Q: A loop leucine, flanked by a histidine and a proline, sits in the middle of this site on a HicA family toxin (type II toxin-antitoxin system) from Campylobacter concisus. The binder is a nanobody, numbered sequentially.

Target: MPYEDRVDKLVKKIRKSIKNVRFDDLKKILEAIGYDCIKRNTGSHHTFRKEGHLPLVIPKANPVNPAYVRIVLEVYDNHTSL

Starting nanobody: QVQLVESGGGSVQAGGSLRLSCAASGNISSWEVLGWFRQGPGKEREGVASIEIGGGSTYYTDSVKGRFTISQDNAKNTIYLQMNSLKPEDTAMYFCAGYLIYDDDDDDDKVELYWGRGTQVTVSS

Backbone model:
């Protein structure tokens, strides 16, 4: 799967440096593993939803706060294990 | 110390109701999302329902829509799962889970996923 291979490469890059991650990179990763992005009334926060999973609320920022990068990496890792 | 503590599990006949509670330590507003998961015998753990604490938006897995309702009581730092029209296939260990995010201006931010110990729900036919 070419798209999934590109996301795996992106994830590997992000693990090396979590402090300079773009919001669009996290969005690509989450969408690749089945999350839908839903924009909220708050303007800056985006909710990512996948049936049967906890939703993720991520503020749009460049760079994204590393705390949210760590969540996305954990969710990505668990997706491939489950 | 961070804890999620479930209660309200038990045995009930099919068609019955139960209300689960999950008490979150600290101020519930420090949690981004809280939710319920379940694991039946020999099955993988699955998400059941969740709530965004700040906005109140709720989400449900398809198999429980219309039967289960998640809610929050901020004064008690608690979320609930009202479970109606219970079926034998709802039999599982039910776990509370959530993301706790420390907003630290000194760049020492952490995000942690916490799990409760679970409460058993058994629905007999």
């Amino acid at each position: 799967m070419p798209y999934e291979d590109r996301v795996d490469k992106l994830v590997k890059k992000i693990r090396k440096s979590i402090k300079n991650v773009r919001f669009d990179d996290l969005k690509k990763i989450l969408e690749a593993i089945g999350y839908d992005c839903i924009k909220r009334n708050t303007g800056s926060h985006h909710t990512f939803r996948k049936e049967g999973h906890l939703p993720l609320v991520i503020p749009k920022a460049n760079p994204v706060n590393p705390a949210y990068v760590r969540i996305v990496l954990e969710v990505y890792d668990n997706h491939t294990s489950l | 110390q961070v804890q999620l503590v479930e209660s309200g599990g038990g045995s009930v006949q099919a068609g019955g109701s139960l209300r689960l509670s999950c008490a979150a330590s600290g101020n519930i507003s420090s949690w981004e999302v809280l939710g319920w998961f379940r694991q039946g015998p020999g099955k993988e753990r699955e998400g059941v329902a969740s709530i965004e604490i700040g906005g109140g938006s709720t989400y449900y897995t398809d198999s429980v829509k219309g039967r289960f309702t998640i809610s929050q009581d901020n004064a008690k730092n608690t979320i609930y799962l009202q479970m109606n029209s219970l079926k034998p296939e709802d039999t599982a260990m039910y776990f509370c889970a959530g993301y706790l995010i420390y907003d630290d201006d000194d760049d020492d931010d952490k995000v942690e996923l916490y799990w409760g110990r679970g409460t058993q729900v058994t629905v007999s036919s």

How do they meet?

A: All structures and binding changes here are computed predictions, not measurements. The nanobody's V33, F37 and Y99 surround that leucine, target L54. In CDR2, S50 and Y59 rest against target P55, and E52 hydrogen-bonds to target T47. CDR3's V111 lies against target helix residues A67 and I71.

Q: What does S50R+E52G do in CDR2?

A: Predicted binding is greatly reduced, with no reliable pose. Arginine may crowd target P55, where the small serine fits, while glycine cannot bond to target T47 or pack against V57.

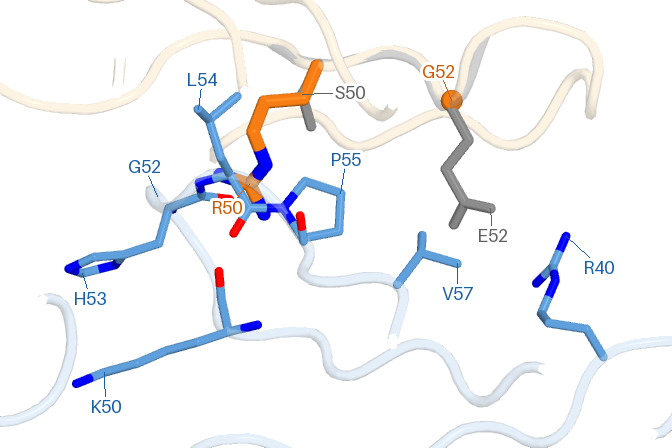
S50R+E52G on the earlier pose near target P55 and V57, with old side chains gray, new ones orange and target residues blue. In every panel, a dashed line is a polar contact in that particular model; the description keeps to bonds found in a majority of the models.

Q: And G35D+A97I, in CDR1 and CDR3?

A: Predicted binding is sharply reduced. Both original residues are tiny and graze target L54, so a charge or extra bulk may fit poorly there. The placement is too uncertain to tell which matters.

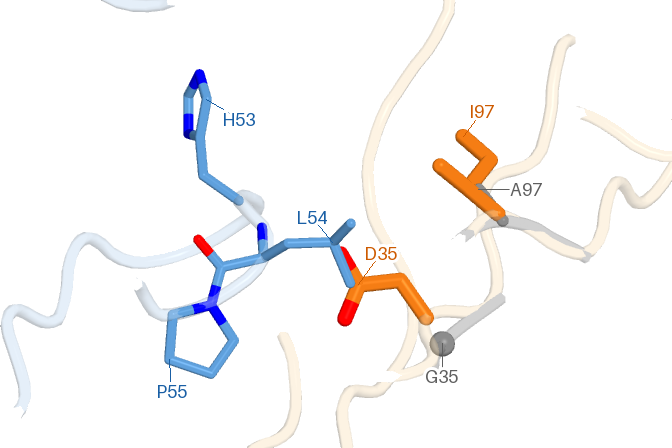
G35D+A97I on the earlier pose, near target H53, L54 and P55.

Q: What about E52V+A97I?

A: Predicted binding is reduced, and docking is again uncertain. Valine cannot make the glutamate's hydrogen bond to target T47, though the isoleucine could also be responsible.

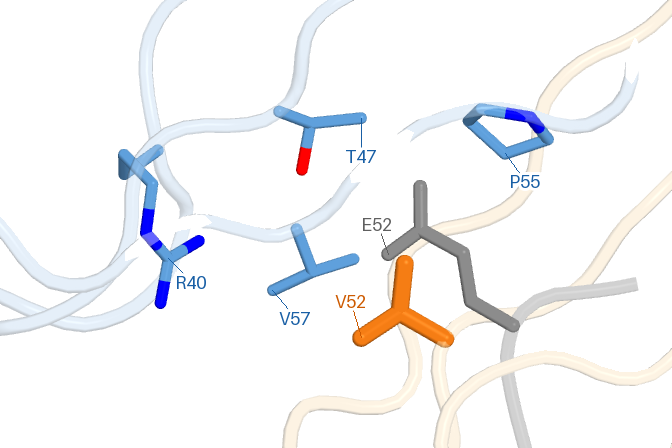
E52V with target R40, T47, P55 and V57.

Q: How does A97V+D109V fare in CDR3?

A: Predicted binding is essentially unchanged. V97 packs against target L54 more fully than alanine, but V109, like the aspartate, only brushes target N65 and A67. Binder K110 now sits near the similarly charged target R70, possibly offsetting any gain. The start remains the best design so far.

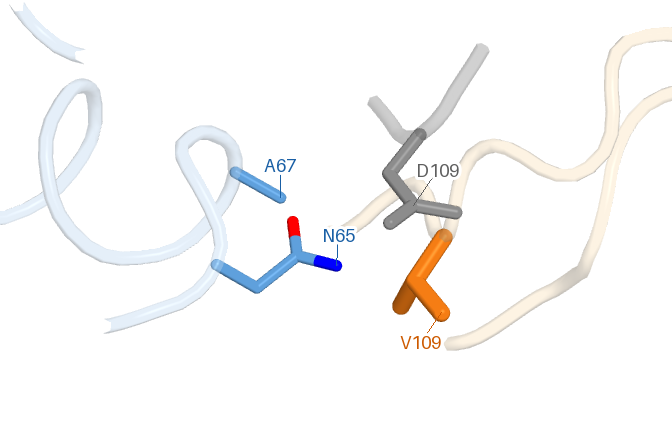
D109V with target N65 and A67.

Q: What follows from G35R+S50Y+Y99N+L113F?

A: Predicted binding is heavily reduced, without a credible pose. Asparagine gives up the ring that covers target L54, L56 and I71, while the other edits add bulk beside L54 and P55. Either could disrupt the fit.

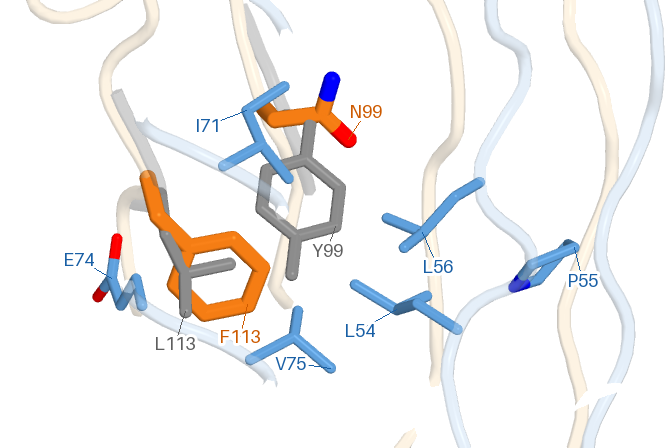
Y99N and L113F on the earlier pose, near target L54, L56 and I71.

Q: And L34M+D109L?

A: Predicted binding is greatly improved, making this the best design so far. Where aspartate skims the target, L109 packs against N65, A67 and Y68, plausibly because leucine offers a nonpolar surface with more reach than valine. M34 grazes target L54 just as leucine does. The contacts point to 109, but the edits are not separated.

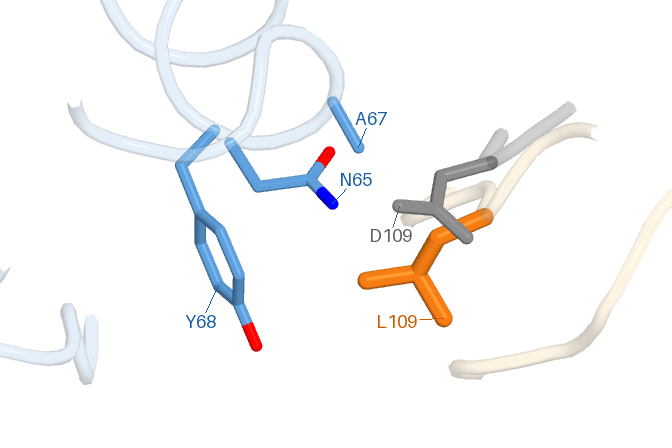
D109L with target N65, A67 and Y68.

Q: On that background, what does S57T+K110R do?

A: Predicted binding is improved, and both edits carry forward. The contacts don't explain why: neither residue at binder position 57 touches the target steadily, and R110, like lysine, sits near the positive target R70.

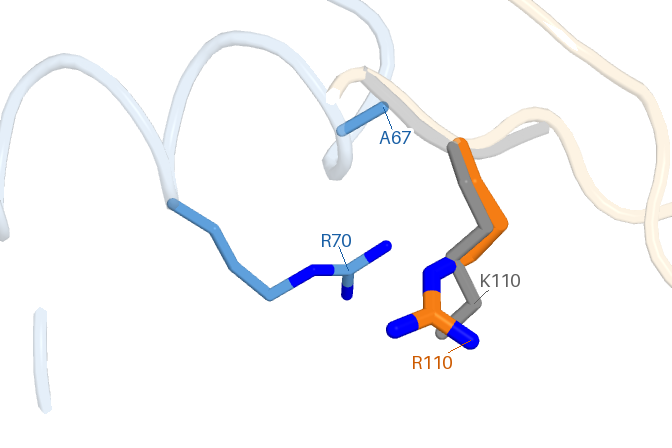
K110R with target A67 and R70.

Q: What about E32D+L109A, in CDR1 and CDR3?

A: These greatly reduce predicted binding. A109 makes a backbone hydrogen bond to target R70 but loses leucine's packing on N65, A67 and Y68. The shorter D32 only skims target V57, which glutamate packs against. Lost packing is the likely cost.

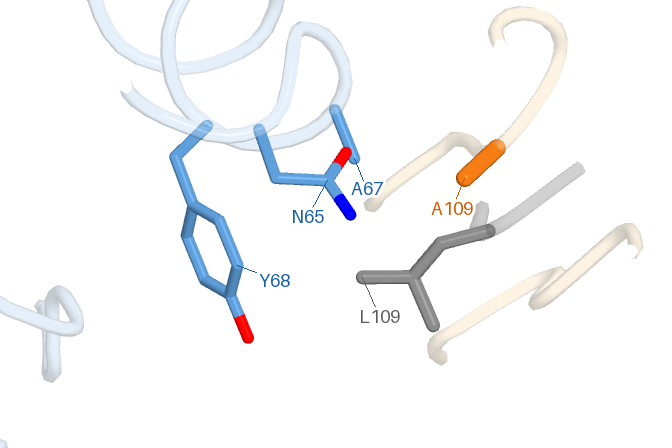
L109A with target N65, A67 and Y68.

Q: How does S50R+E52R+Y59M+R110Q compare?

A: Predicted binding is much reduced, with no dependable pose. Two arginines arrive near target R40 and R49, inviting repulsion, and the tyrosine ring against target R49 and P55 is gone. Glutamine removes a like charge near target R70, but any benefit is hidden.

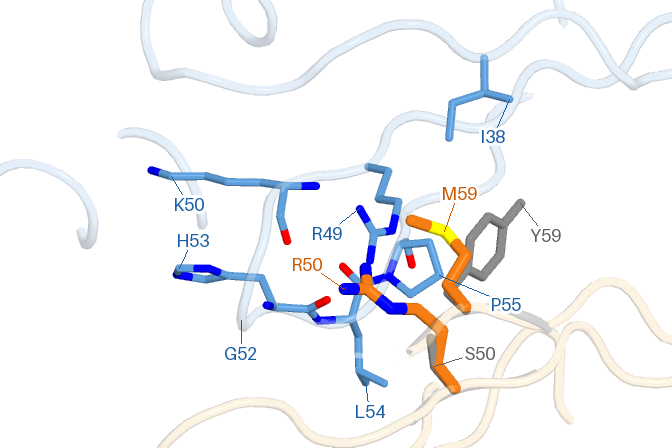
S50R and Y59M on the earlier pose, near target I38, R49 and P55.

Q: And Y59S+G98L+R110L+L113A?

A: Again predicted binding is severely reduced, and the placement is unclear. Serine is probably too small to replace tyrosine against target R49 and P55. Changing side-chain sizes at 98 and 113 may also disturb the fit around target L54.

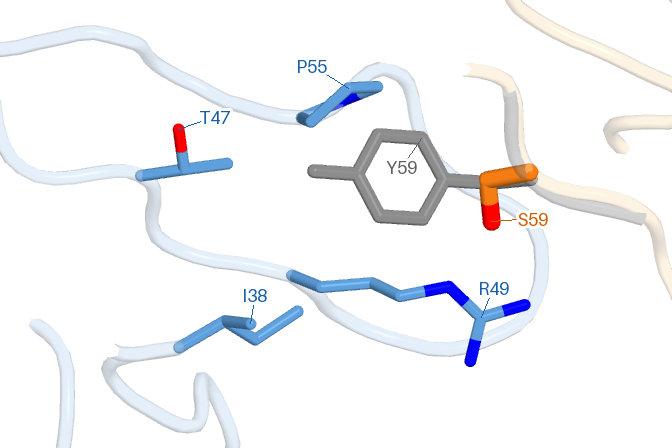
Y59S on the earlier pose, near target I38, R49 and P55.

Q: What happens with V33Y+L109R+R110I+L113Y?

A: Predicted binding is greatly reduced, leaving no trustworthy pose. Arginine replaces the leucine packed against target A67 and Y68, bringing positive charge near R70. The tyrosines may also crowd target P55 and L54.

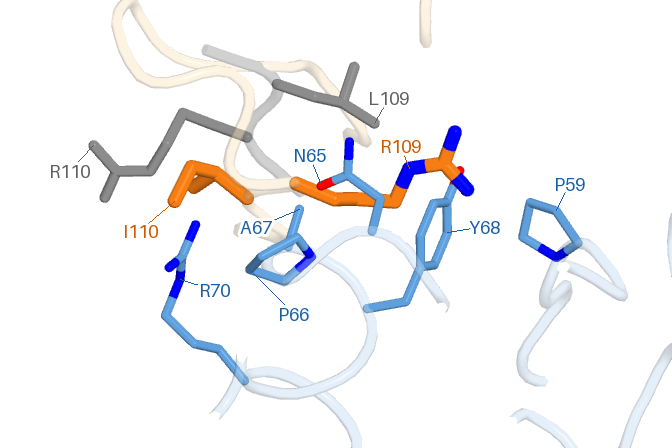
L109R and R110I on the earlier pose, near target N65, A67, Y68 and R70.

Q: What does E32L+I101R do, in CDR1 and CDR3?

A: It improves predicted binding and becomes the best design so far. The contacts offer little explanation: L32 touches target V57 more lightly than glutamate does, and R101 grazes target Y68, as isoleucine does.

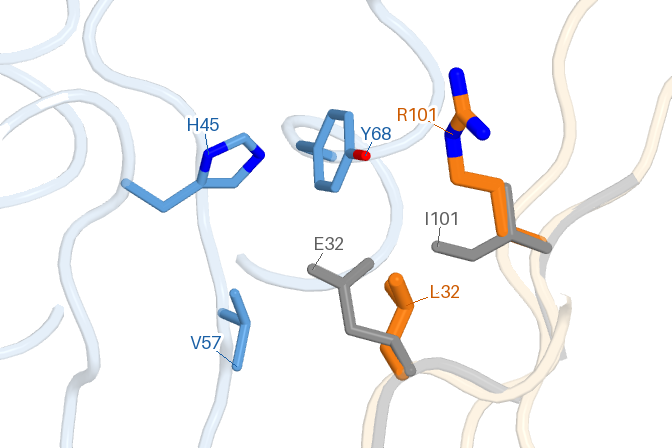
E32L and I101R with target H45, V57 and Y68.

Q: And L109E+R110G?

A: Predicted binding is reduced. E109 hydrogen-bonds to target N65 and Y68, and G110, brushing A67, removes the like charge near R70. Those apparent gains seem not to repay the loss of leucine's packing, though glycine may also loosen the loop.

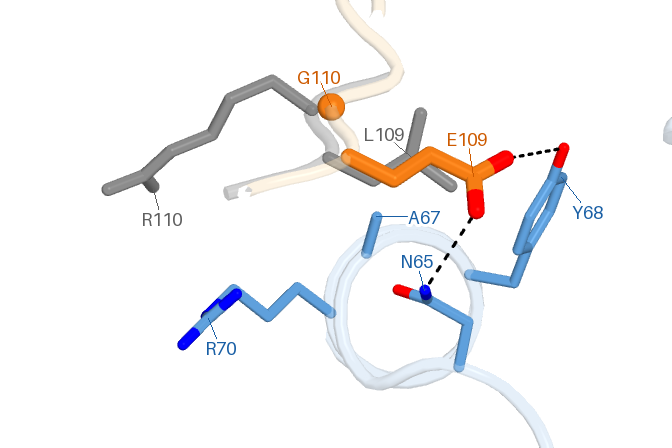
L109E and R110G with target N65, A67, Y68 and R70.

Q: What about S50D+R110A?

A: This leaves predicted binding about unchanged, so neither edit is kept. D50 still rests on target P55 and adds a salt bridge to R49, A110 sheds the charge near target R70, and binder V33 gains packing on L54. However, the binder loses hydrogen bonds from G47 to target G52 and from T61 to target E51, along with Y59's packing on P55. Gains and losses may cancel.

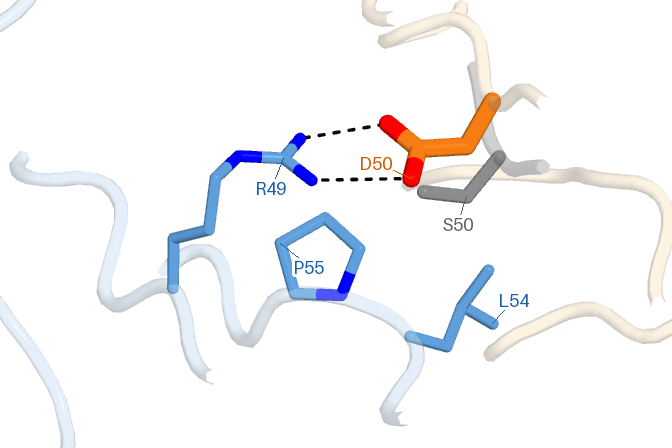
S50D with target R49, L54 and P55.

Q: How does L32A+E52L+T57F+Y59F fare?

A: Predicted binding is strongly reduced, with no settled pose. In the best design so far, E52 forms a salt bridge with target R40 and a hydrogen bond with T47, and Y59 also hydrogen-bonds to R40. Leucine and phenylalanine cannot make those bonds, a plausible cause, although positions 32 and 57 change too.

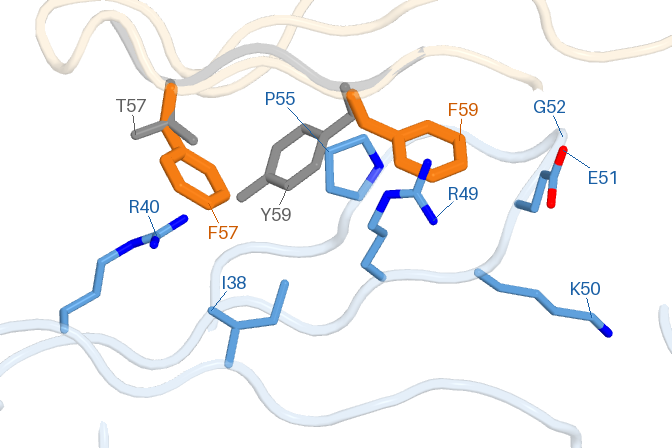
Y59F and T57F on the earlier pose, near target I38, R40, R49 and P55.

Q: And M34L+E52H+Y59Q+V111E?

A: Predicted binding is greatly reduced, and docking is unreliable. Histidine lacks the negative charge that pairs with target R40, and glutamine lacks the ring lying against I38, R49 and P55. E111 also puts a charge where valine packs on target A67, Y68 and I71. Any of these could contribute.

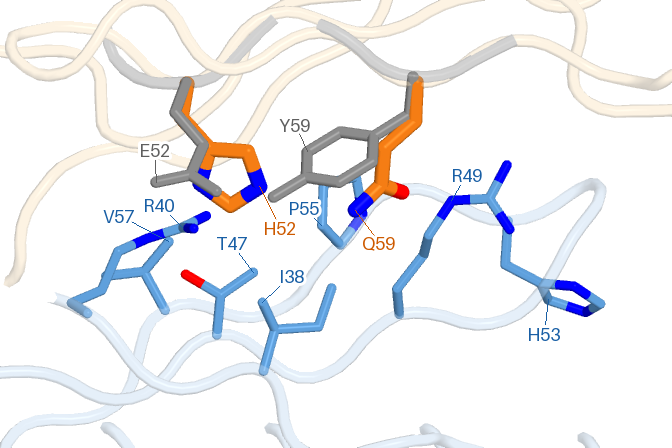
Y59Q and E52H on the earlier pose, near target R40, T47, R49 and P55.

Q: What comes of W31F+V33S+G54A+D107G, spread across the CDRs?

A: Predicted binding is improved, and the whole set carries forward. S33 keeps valine's packing on target P55 and adds a hydrogen bond to its backbone, while binder L32 now packs against target V57. Binder positions 31, 54 and 107 make no steady contact before or after. The serine's hydroxyl is a plausible contributor, but it is not tested alone.

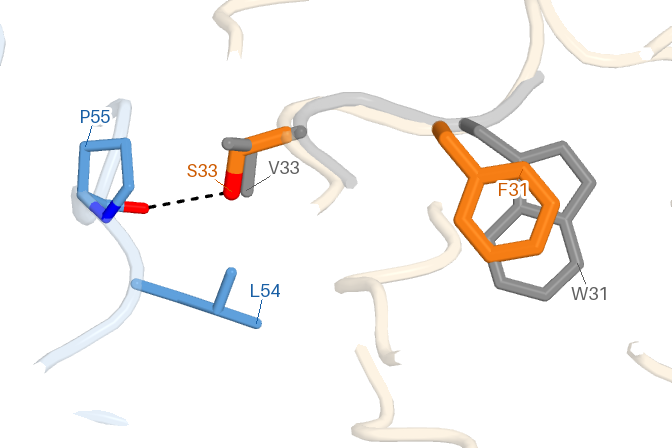
V33S and W31F with target L54 and P55.

Q: And G98D+V111Y in CDR3?

A: Predicted binding is sharply reduced, without a convincing pose. Aspartate places a charge beside target L54, which glycine only grazes, and tyrosine may be too large for valine's place against target A67, Y68 and I71.

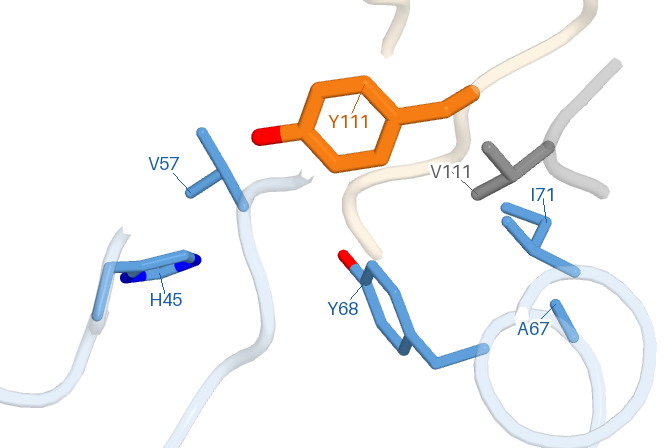
V111Y with target A67, Y68 and I71.

Q: Which design is best overall?

A: The one carrying W31F+E32L+V33S+L34M+G54A+S57T+I101R+D107G+D109L+K110R. Its predicted binding is greatly improved over the start, and its interface is modelled with confidence.

Final nanobody: QVQLVESGGGSVQAGGSLRLSCAASGNISSFLSMGWFRQGPGKEREGVASIEIAGGTTYYTDSVKGRFTISQDNAKNTIYLQMNSLKPEDTAMYFCAGYLRYDDDDGDLRVELYWGRGTQVTVSS

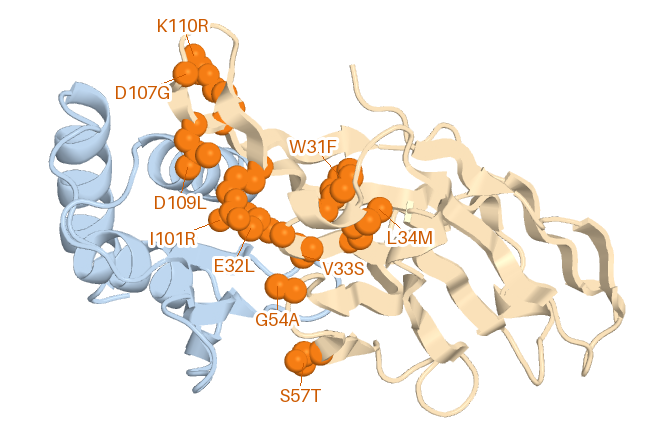
The whole final complex, with the target pale blue, the binder pale orange and side chains that differ from the start as orange spheres.

Q: What does this target want from a binder?

A: The predictions favor nonpolar packing on the target's helix and around L54: leucine at binder position 109 against N65, A67 and Y68, compact valine at 111 against A67, Y68 and I71, and tyrosine at 99 over L54, L56 and I71, with F37 alongside. Near target P55, they favor small side chains at 33 and 50, with serine at 33 bonding to the backbone. They also favor keeping E52 for its hydrogen bond to target T47, and Y59 for its ring against I38, R49 and P55. Framework backbone bonds from G47, Y60 and D62 to target G52, R49 and E51 complete the interface.

The predictions disfavor large or charged residues at 35 and 98, bulk at 50, bulk or charge at 111, and alanine or a charged residue at 109. Removing the like charge at 110 brings no demonstrated benefit. Because every design combines edits, these preferences remain inferences.